Researcher: What surface does this minibinder cover on its target, a DUF6894 domain-containing protein from Methylobacterium?

The target sequence is: MPRYFFDIQDGIDVRDDQGIELPDMIAVRAEAHRALAELVSHQSQRGGAVQIRADVRDGEGERVLTATLLIVSEFLDEGRDGPGGH

The 93-residue starting binder is: NRIERLEDEIETLQKLRALMMVLRRLFTKSMEYAAGGLARAIREGNKAAQKEALDIYNGALKRYHKYKGKIVELSVEIAALERQLAEARAAAQ

Folding the sequences together gives this model.
């Protein structure tokens, strides 16, 4: 089973130096998408934008996949206050 | 200021913990694929493929436990910082 290395950029950068055996590029893409979805669910929402990138390298060091998740959100009710008002 | 420094440190550790959770899950998937490969190798009578699948499974299991341990360590550190942040916020009232 080929080995792939998942480098993640999520405000901090993590370079995978151990890698993981996956059977094919279909599995690689599925796991990259799952990783991005999982990471966004743990985000601290200090701003209105989230960007997470996964770069996948093969055993020869070649980049074989890049996947980027970008979410931008804006509240539409600028005058609405929570409890206590501000 | 101390409150802002603690908030930033907690956020960094939370992101790192989330990355460790992703890595832990990836090794779970590797174990699942290796188990499927082992079943195929047994059905085909392929002893070399059986050994390869077992080696991959066991390597992934070892890495799974490594990242599980890192998640526990980060959770303890985050909890300690959260207590310090609560103390700093109370002192600032």
């Amino acid at each position: 089973m080929p080995r792939y290395f998942f480098d993640i950029q999520d405000g901090i950068d993590v370079r995978d130096d151990q890698g993981i055996e996956l059977p094919d590029m279909i599995a690689v893409r599925a796991e990259a998408h799952r990783a991005l979805a999982e990471l966004v669910s743990h985000q601290s929402q200090r701003g209105g934008a989230v960007q997470i990138r996964a770069d996948v390298r093969d055993g020869e060091g070649e980049r074989v996949l890049t996947a980027t998740l970008l979410i931008v959100s804006e509240f539409l009710d600028e005058g609405r206050d929570g409890p206590g008002g501000h | 200021n101390r409150i802002e420094r603690l908030e930033d440190e907690i956020e960094t550790l939370q992101k790192l913990r989330a990355l460790m959770m992703v890595l832990r899950r990836l090794f779970t998937k590797s174990m699942e694929y290796a188990a499927g490969g082992l079943a195929r190798a047994i059905r085909e009578g392929n002893k070399a493929a059986q050994k390869e699948a077992l080696d991959i499974y066991n390597g992934a299991l070892k890495r799974y436990h490594k990242y599980k341990g890192k998640i526990v360590e980060l959770s303890v550190e985050i909890a300690a910082l959260e207590r310090q942040l609560a103390e700093a916020r109370a002192a600032a009232q």

Modeller: Binder helix 1 lies along a target helix, a strand and neighboring loops, covering hydrophobic F6, I8, I20 and L39 beside charged E31, R34 and E38. Helix 2 approaches the target's N-terminus. Every structure and outcome here is a computed prediction, with no laboratory measurement behind it.

Researcher: With the start as the parent sequence, what does the first trial, E11D+Y33F, do?

Modeller: It is predicted to weaken binding. On helix 1, E11 forms a salt bridge with target R46, and Y33 rests against target M1, L22, P23 and A27. The variant has no reliable pose, and either the shorter acid or the missing hydroxyl could be responsible.

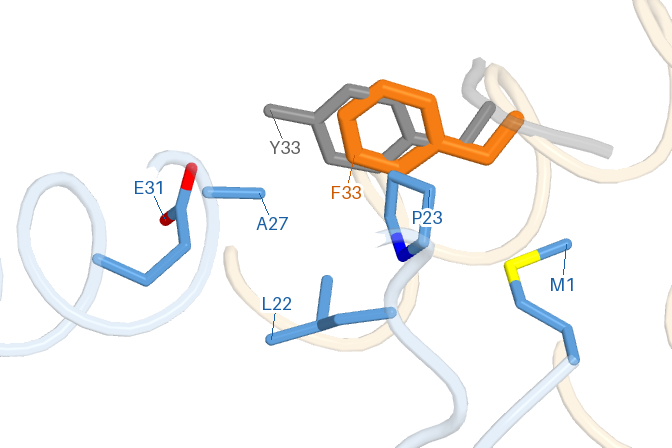
Y33F near target M1, L22, P23 and A27, with the old side chain gray, the new one orange and target residues blue. These views use one predicted model apiece and draw its polar contacts as dashes; the text goes by what most predictions agree on, which may be fewer bonds.

Researcher: And R25K+E52V?

Modeller: The calculation disfavors it. R25 on helix 1 lies against target R34, while E52 on helix 2 hydrogen-bonds to the backbone of target M1. Valine cannot make that bond, but the variant's placement is uncertain and neither mutation is isolated.

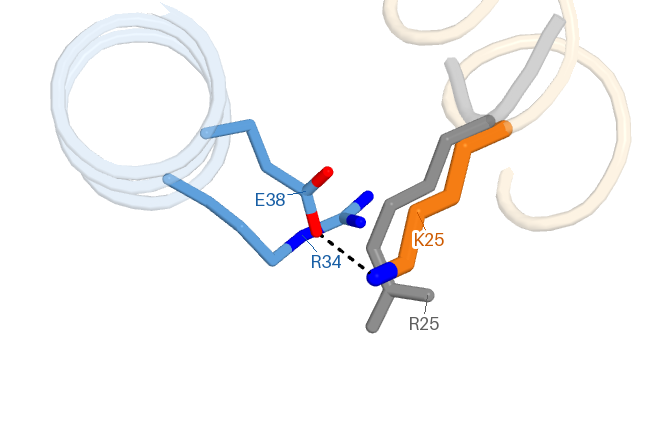
R25K beside target R34 and E38.

Researcher: What about L23Y+G37D, both in helix 1?

Modeller: The pair is predicted to strengthen binding greatly, and it enters the parent sequence. L23 has no consistent contact, whereas Y23 reaches target D16 and hydrogen-bonds to the backbone of target F6. Binder L16 also gains target I12. D37 only grazes target M1, so tyrosine seems the likelier contributor, though this trial cannot separate them.

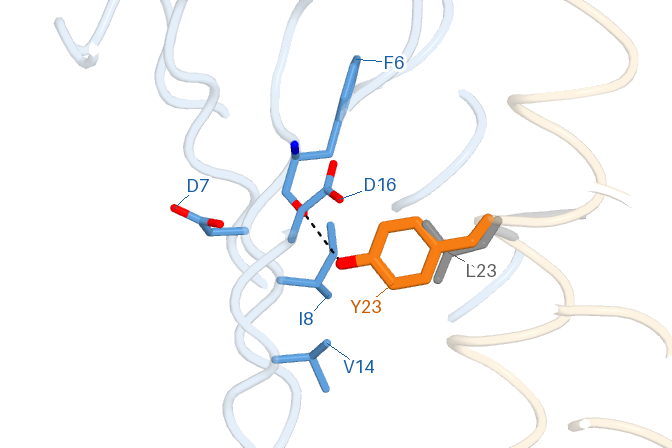
L23Y among target F6, I8, V14 and D16.

Researcher: How does K29H+R63M fare?

Modeller: It is strongly disfavored by the calculation, with no dependable pose. K29 on helix 1 contacts target E31. R63 on helix 2, although near positive target R3, bonds to the target's G19 backbone and forms a salt bridge with its E21. Losing either basic side chain might matter.

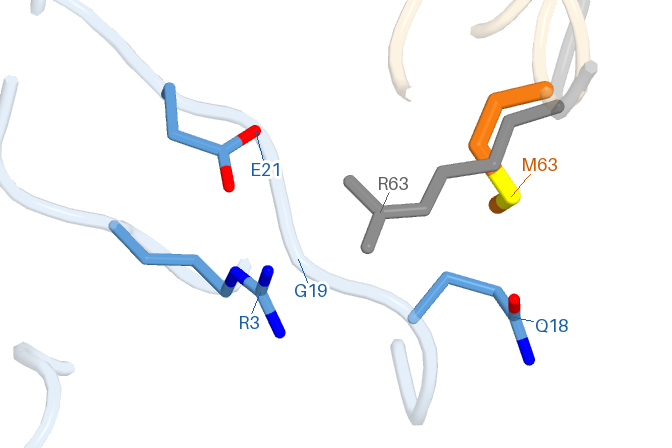
R63M overlaid on the earlier pose, near target R3, G19 and E21.

Researcher: And R63L alone?

Modeller: It is predicted to be strongly deleterious, again without a settled pose. Leucine can make neither of arginine's polar links to target G19 and E21, which suggests that a hydrophobic side chain suits this spot poorly.

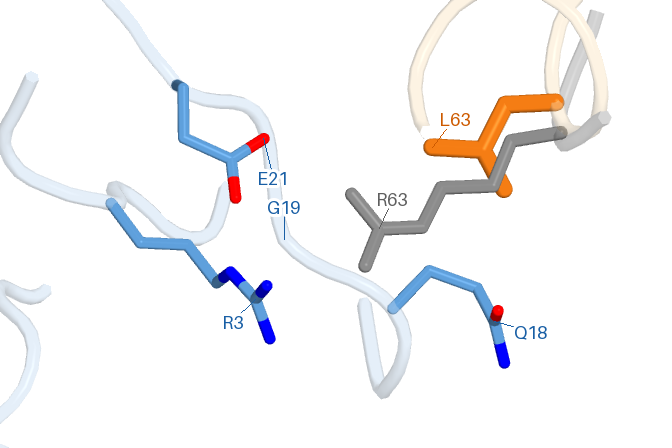
R63L overlaid on the earlier pose, near target R3, G19 and E21.

Researcher: What happens with Y23M?

Modeller: Binding is predicted to weaken sharply. Methionine loses the hydrogen bond to target F6 and only brushes target D16 and I20. Binder R25 also loses its salt bridge to target E38, and binder I56 leaves target M1. With D37 still present, this points to the tyrosine as an anchor.

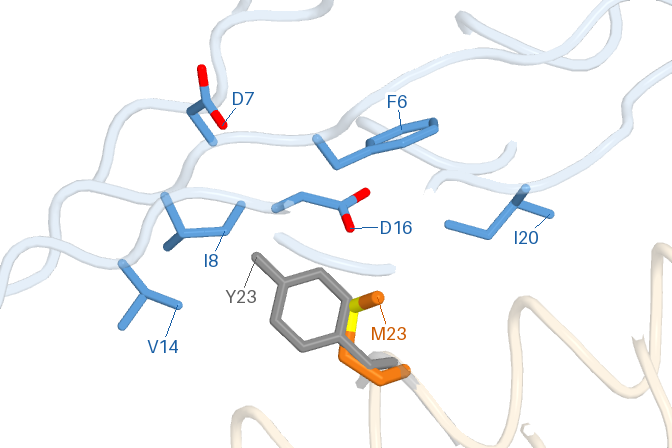
Y23M near target F6, D16 and I20.

Researcher: What about K66H, in helix 2?

Modeller: It is predicted to be neutral, so the parent sequence stays. Lysine only skims target Q18, leaving little to lose when histidine makes no lasting contact. Binder S30 gains packing against target I20.

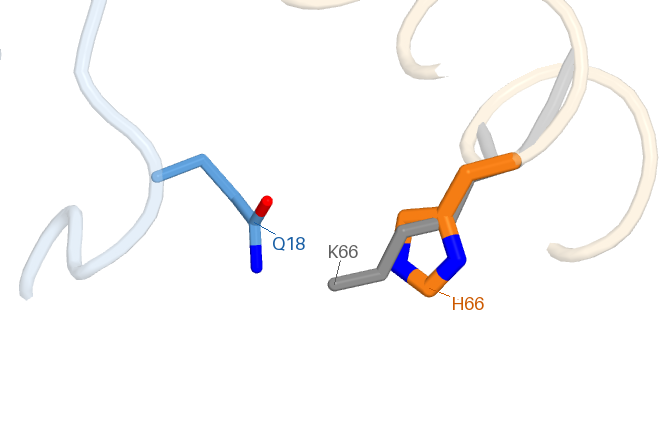
K66H beside target Q18.

Researcher: And L19T, in helix 1?

Modeller: The calculation favors it, and it is carried forward. Threonine keeps leucine's contacts with target I8 and V14 but gives up L39. Binder Y23 now settles against target F6 and I8, and binder K15 against target D10. The smaller, beta-branched residue may let its neighbors fit more closely.

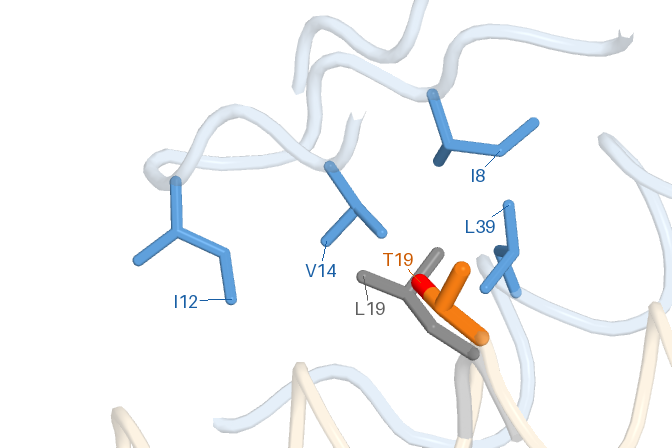
L19T among target I8, I12, V14 and L39.

Researcher: How about V22N, a turn along?

Modeller: It is predicted to weaken binding greatly, and the variant cannot be placed with confidence. Valine nestles against A35, E38 and L39 on the target helix. A polar amide would probably be buried there without adequate hydrogen-bond partners.

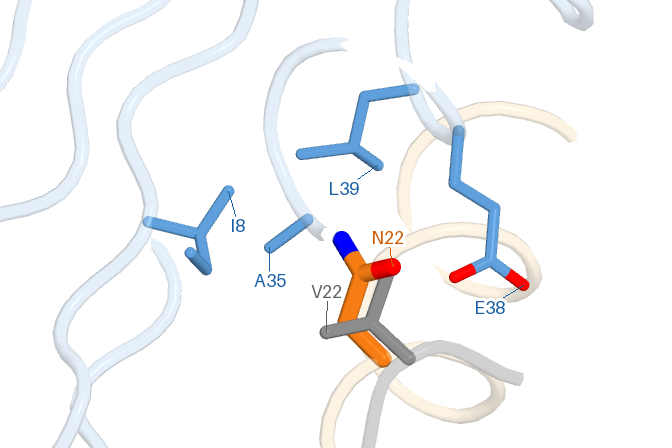
V22N overlaid on the earlier pose, near target A35, E38 and L39.

Researcher: What does D8S+F27W do in helix 1?

Modeller: It is predicted to be deleterious. Serine loses D8's salt bridge with target R46. Tryptophan keeps phenylalanine's contacts with target G19 and I20 and adds Q18, but binder S30 loses its bond to the target's E21 backbone, and binder Y33 leaves target A27. The larger ring may displace the helix, though either mutation could contribute.

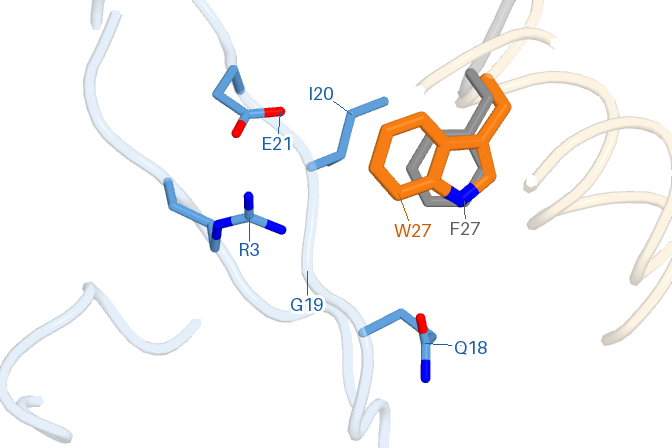
F27W beside target Q18, G19 and I20.

Researcher: And L26N?

Modeller: This is disfavored by the calculation. In the middle of helix 1, leucine touches target F6, I20 and E31, while asparagine keeps only I20. Binder L16 also shifts from target I12 to V14. Reduced hydrophobic packing is the likely cost.

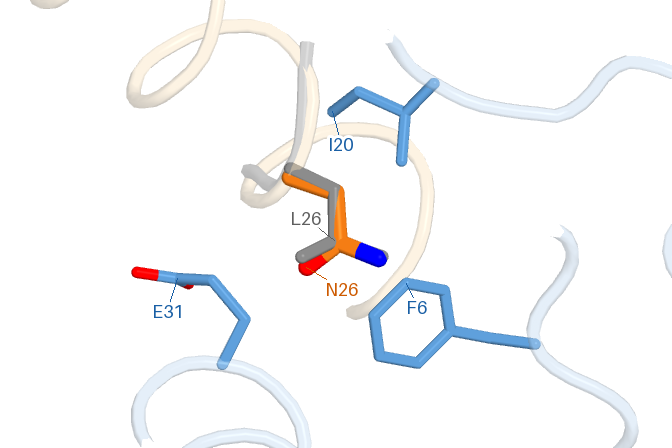
L26N among target F6, I20 and E31.

Researcher: What about R63E?

Modeller: It is predicted to be neutral and is not kept. In this parent's model, R63 sits near target R3 without its earlier polar links. Glutamate removes that like-charge pairing and touches target Q18, while binder F27 and Y67 lose target G19 and Q18, respectively. These effects may cancel. Polarity may matter more here than charge, although R63L has a different parent sequence.

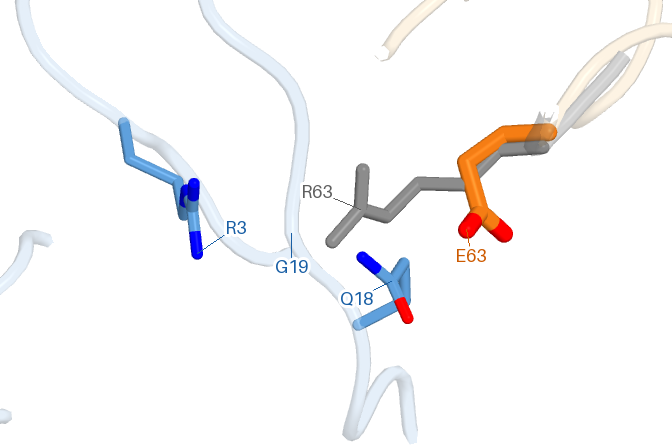
R63E near target R3, Q18 and G19.

Researcher: How does D8Y fare?

Modeller: Predicted binding is about unchanged, so D8 stays. The salt bridge to target R46 disappears and tyrosine finds no steady partner, suggesting that this peripheral pair is dispensable.

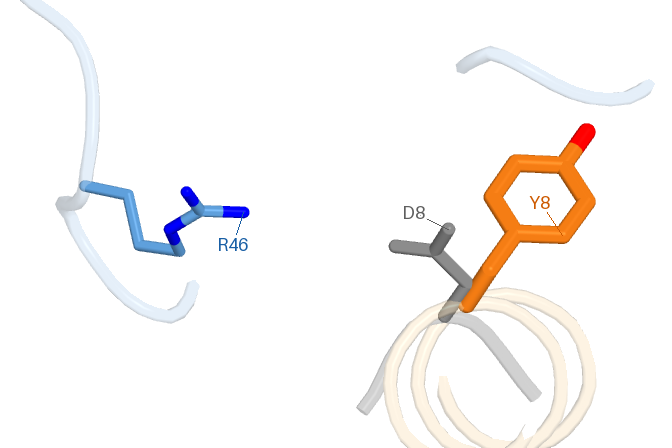
D8Y beside target R46.

Researcher: And L26Y?

Modeller: The calculation strongly disfavors it and yields no trustworthy pose. The space leucine fills between target F6, I20 and E31 is probably too tight for tyrosine's rigid ring.

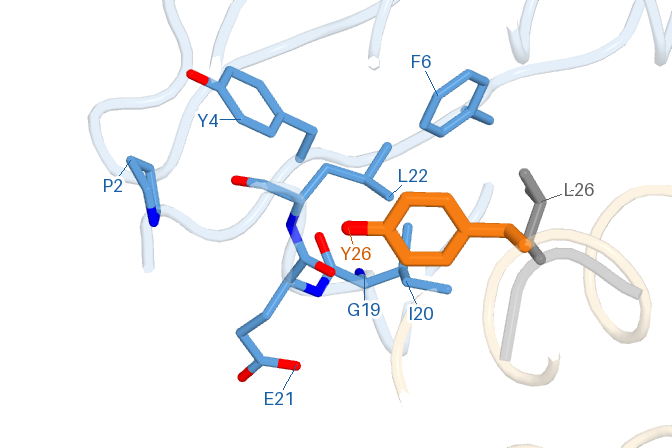
L26Y overlaid on the earlier pose, near target Y4, F6, I20 and L22.

Researcher: What happens with F27N?

Modeller: It is predicted to be beneficial and joins the parent sequence. Asparagine keeps the contact with target I20 and drops G19. A smaller polar residue may suit this loop edge, but the contacts alone do not explain the gain.

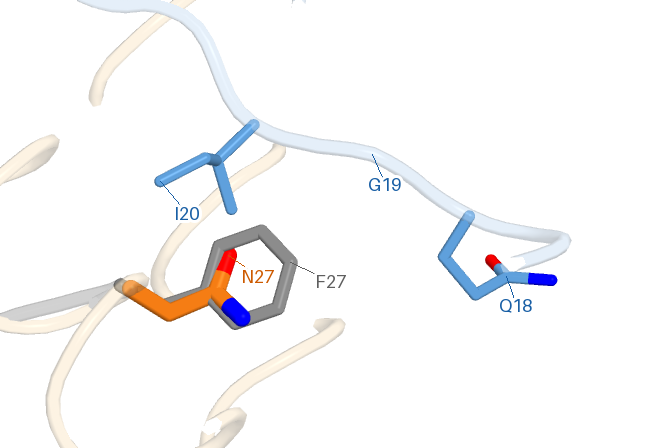
F27N beside target Q18, G19 and I20.

Researcher: How about R25D?

Modeller: The calculation has no real preference, and R25 stays. Arginine pairs with target E38 but lies against positive R34; aspartate escapes that repulsion only to face negative E38. Binder K15 trades packing for a salt bridge with target D10. The changes plausibly balance.

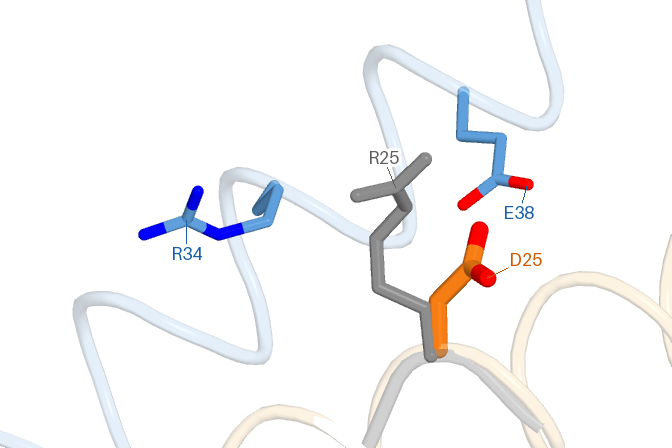
R25D beside target R34 and E38.

Researcher: And T19I+I42K?

Modeller: Together they are predicted to be neutral, and neither is kept. I19, beta-branched like threonine, adds target I12 and L39 to I8 and V14, and binder K15 gains a salt bridge to target D10. Position 42, far along helix 1, has no stable contact either way. The extra contacts bring no evident advantage.

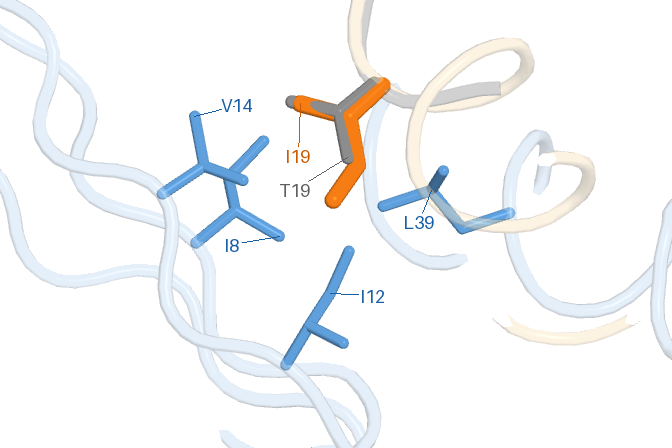
T19I among target I8, I12, V14 and L39.

Researcher: What does K15R+E52G do?

Modeller: It is predicted to leave binding much the same, so the parent sequence stands. Like lysine, R15 bonds to the target's D10 backbone and touches its I12. It adds a salt bridge to target D10 and contact with G11, perhaps offset by approaching positive R46. Glycine removes only E52's glancing contact with target M1.

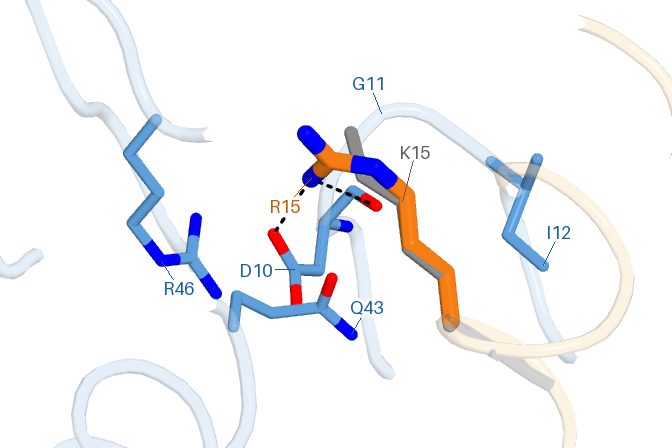
K15R near target D10, G11, I12 and R46.

Researcher: Which design comes out best overall?

Modeller: The one carrying L19T+L23Y+F27N+G37D. It is strongly favored over the start by the calculation, and its interface is confidently predicted.

Its sequence is: NRIERLEDEIETLQKLRATMMVYRRLNTKSMEYAAGDLARAIREGNKAAQKEALDIYNGALKRYHKYKGKIVELSVEIAALERQLAEARAAAQ

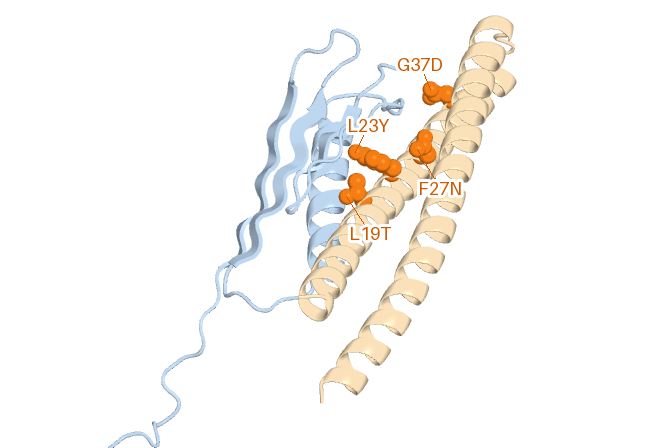
The whole final complex, with the target pale blue, the binder pale orange and side chains that differ from the start as orange spheres.

Researcher: So what does this target want from a binder?

Modeller: The predictions favor a closely fitted face on helix 1. At its center, Y23 reaches the target's F6 backbone, small nonpolar V22 meets the target helix, and aliphatic L26 fits between target F6 and I20. Around them, they favor beta-branched threonine at 19, with isoleucine apparently tolerated, and asparagine over phenylalanine at 27. Binder K29 and Y33 extend the interface, though neither is varied alone. At 63 on helix 2, a charged side chain of either sign appears acceptable.

They disfavor asparagine at 22 or 26, a bulky tyrosine at 26, methionine at 23 and leucine at 63. Binder positions 8, 15, 25 and 66 look more forgiving, so the predictions favor getting the central fit snug over adding salt bridges at the rim.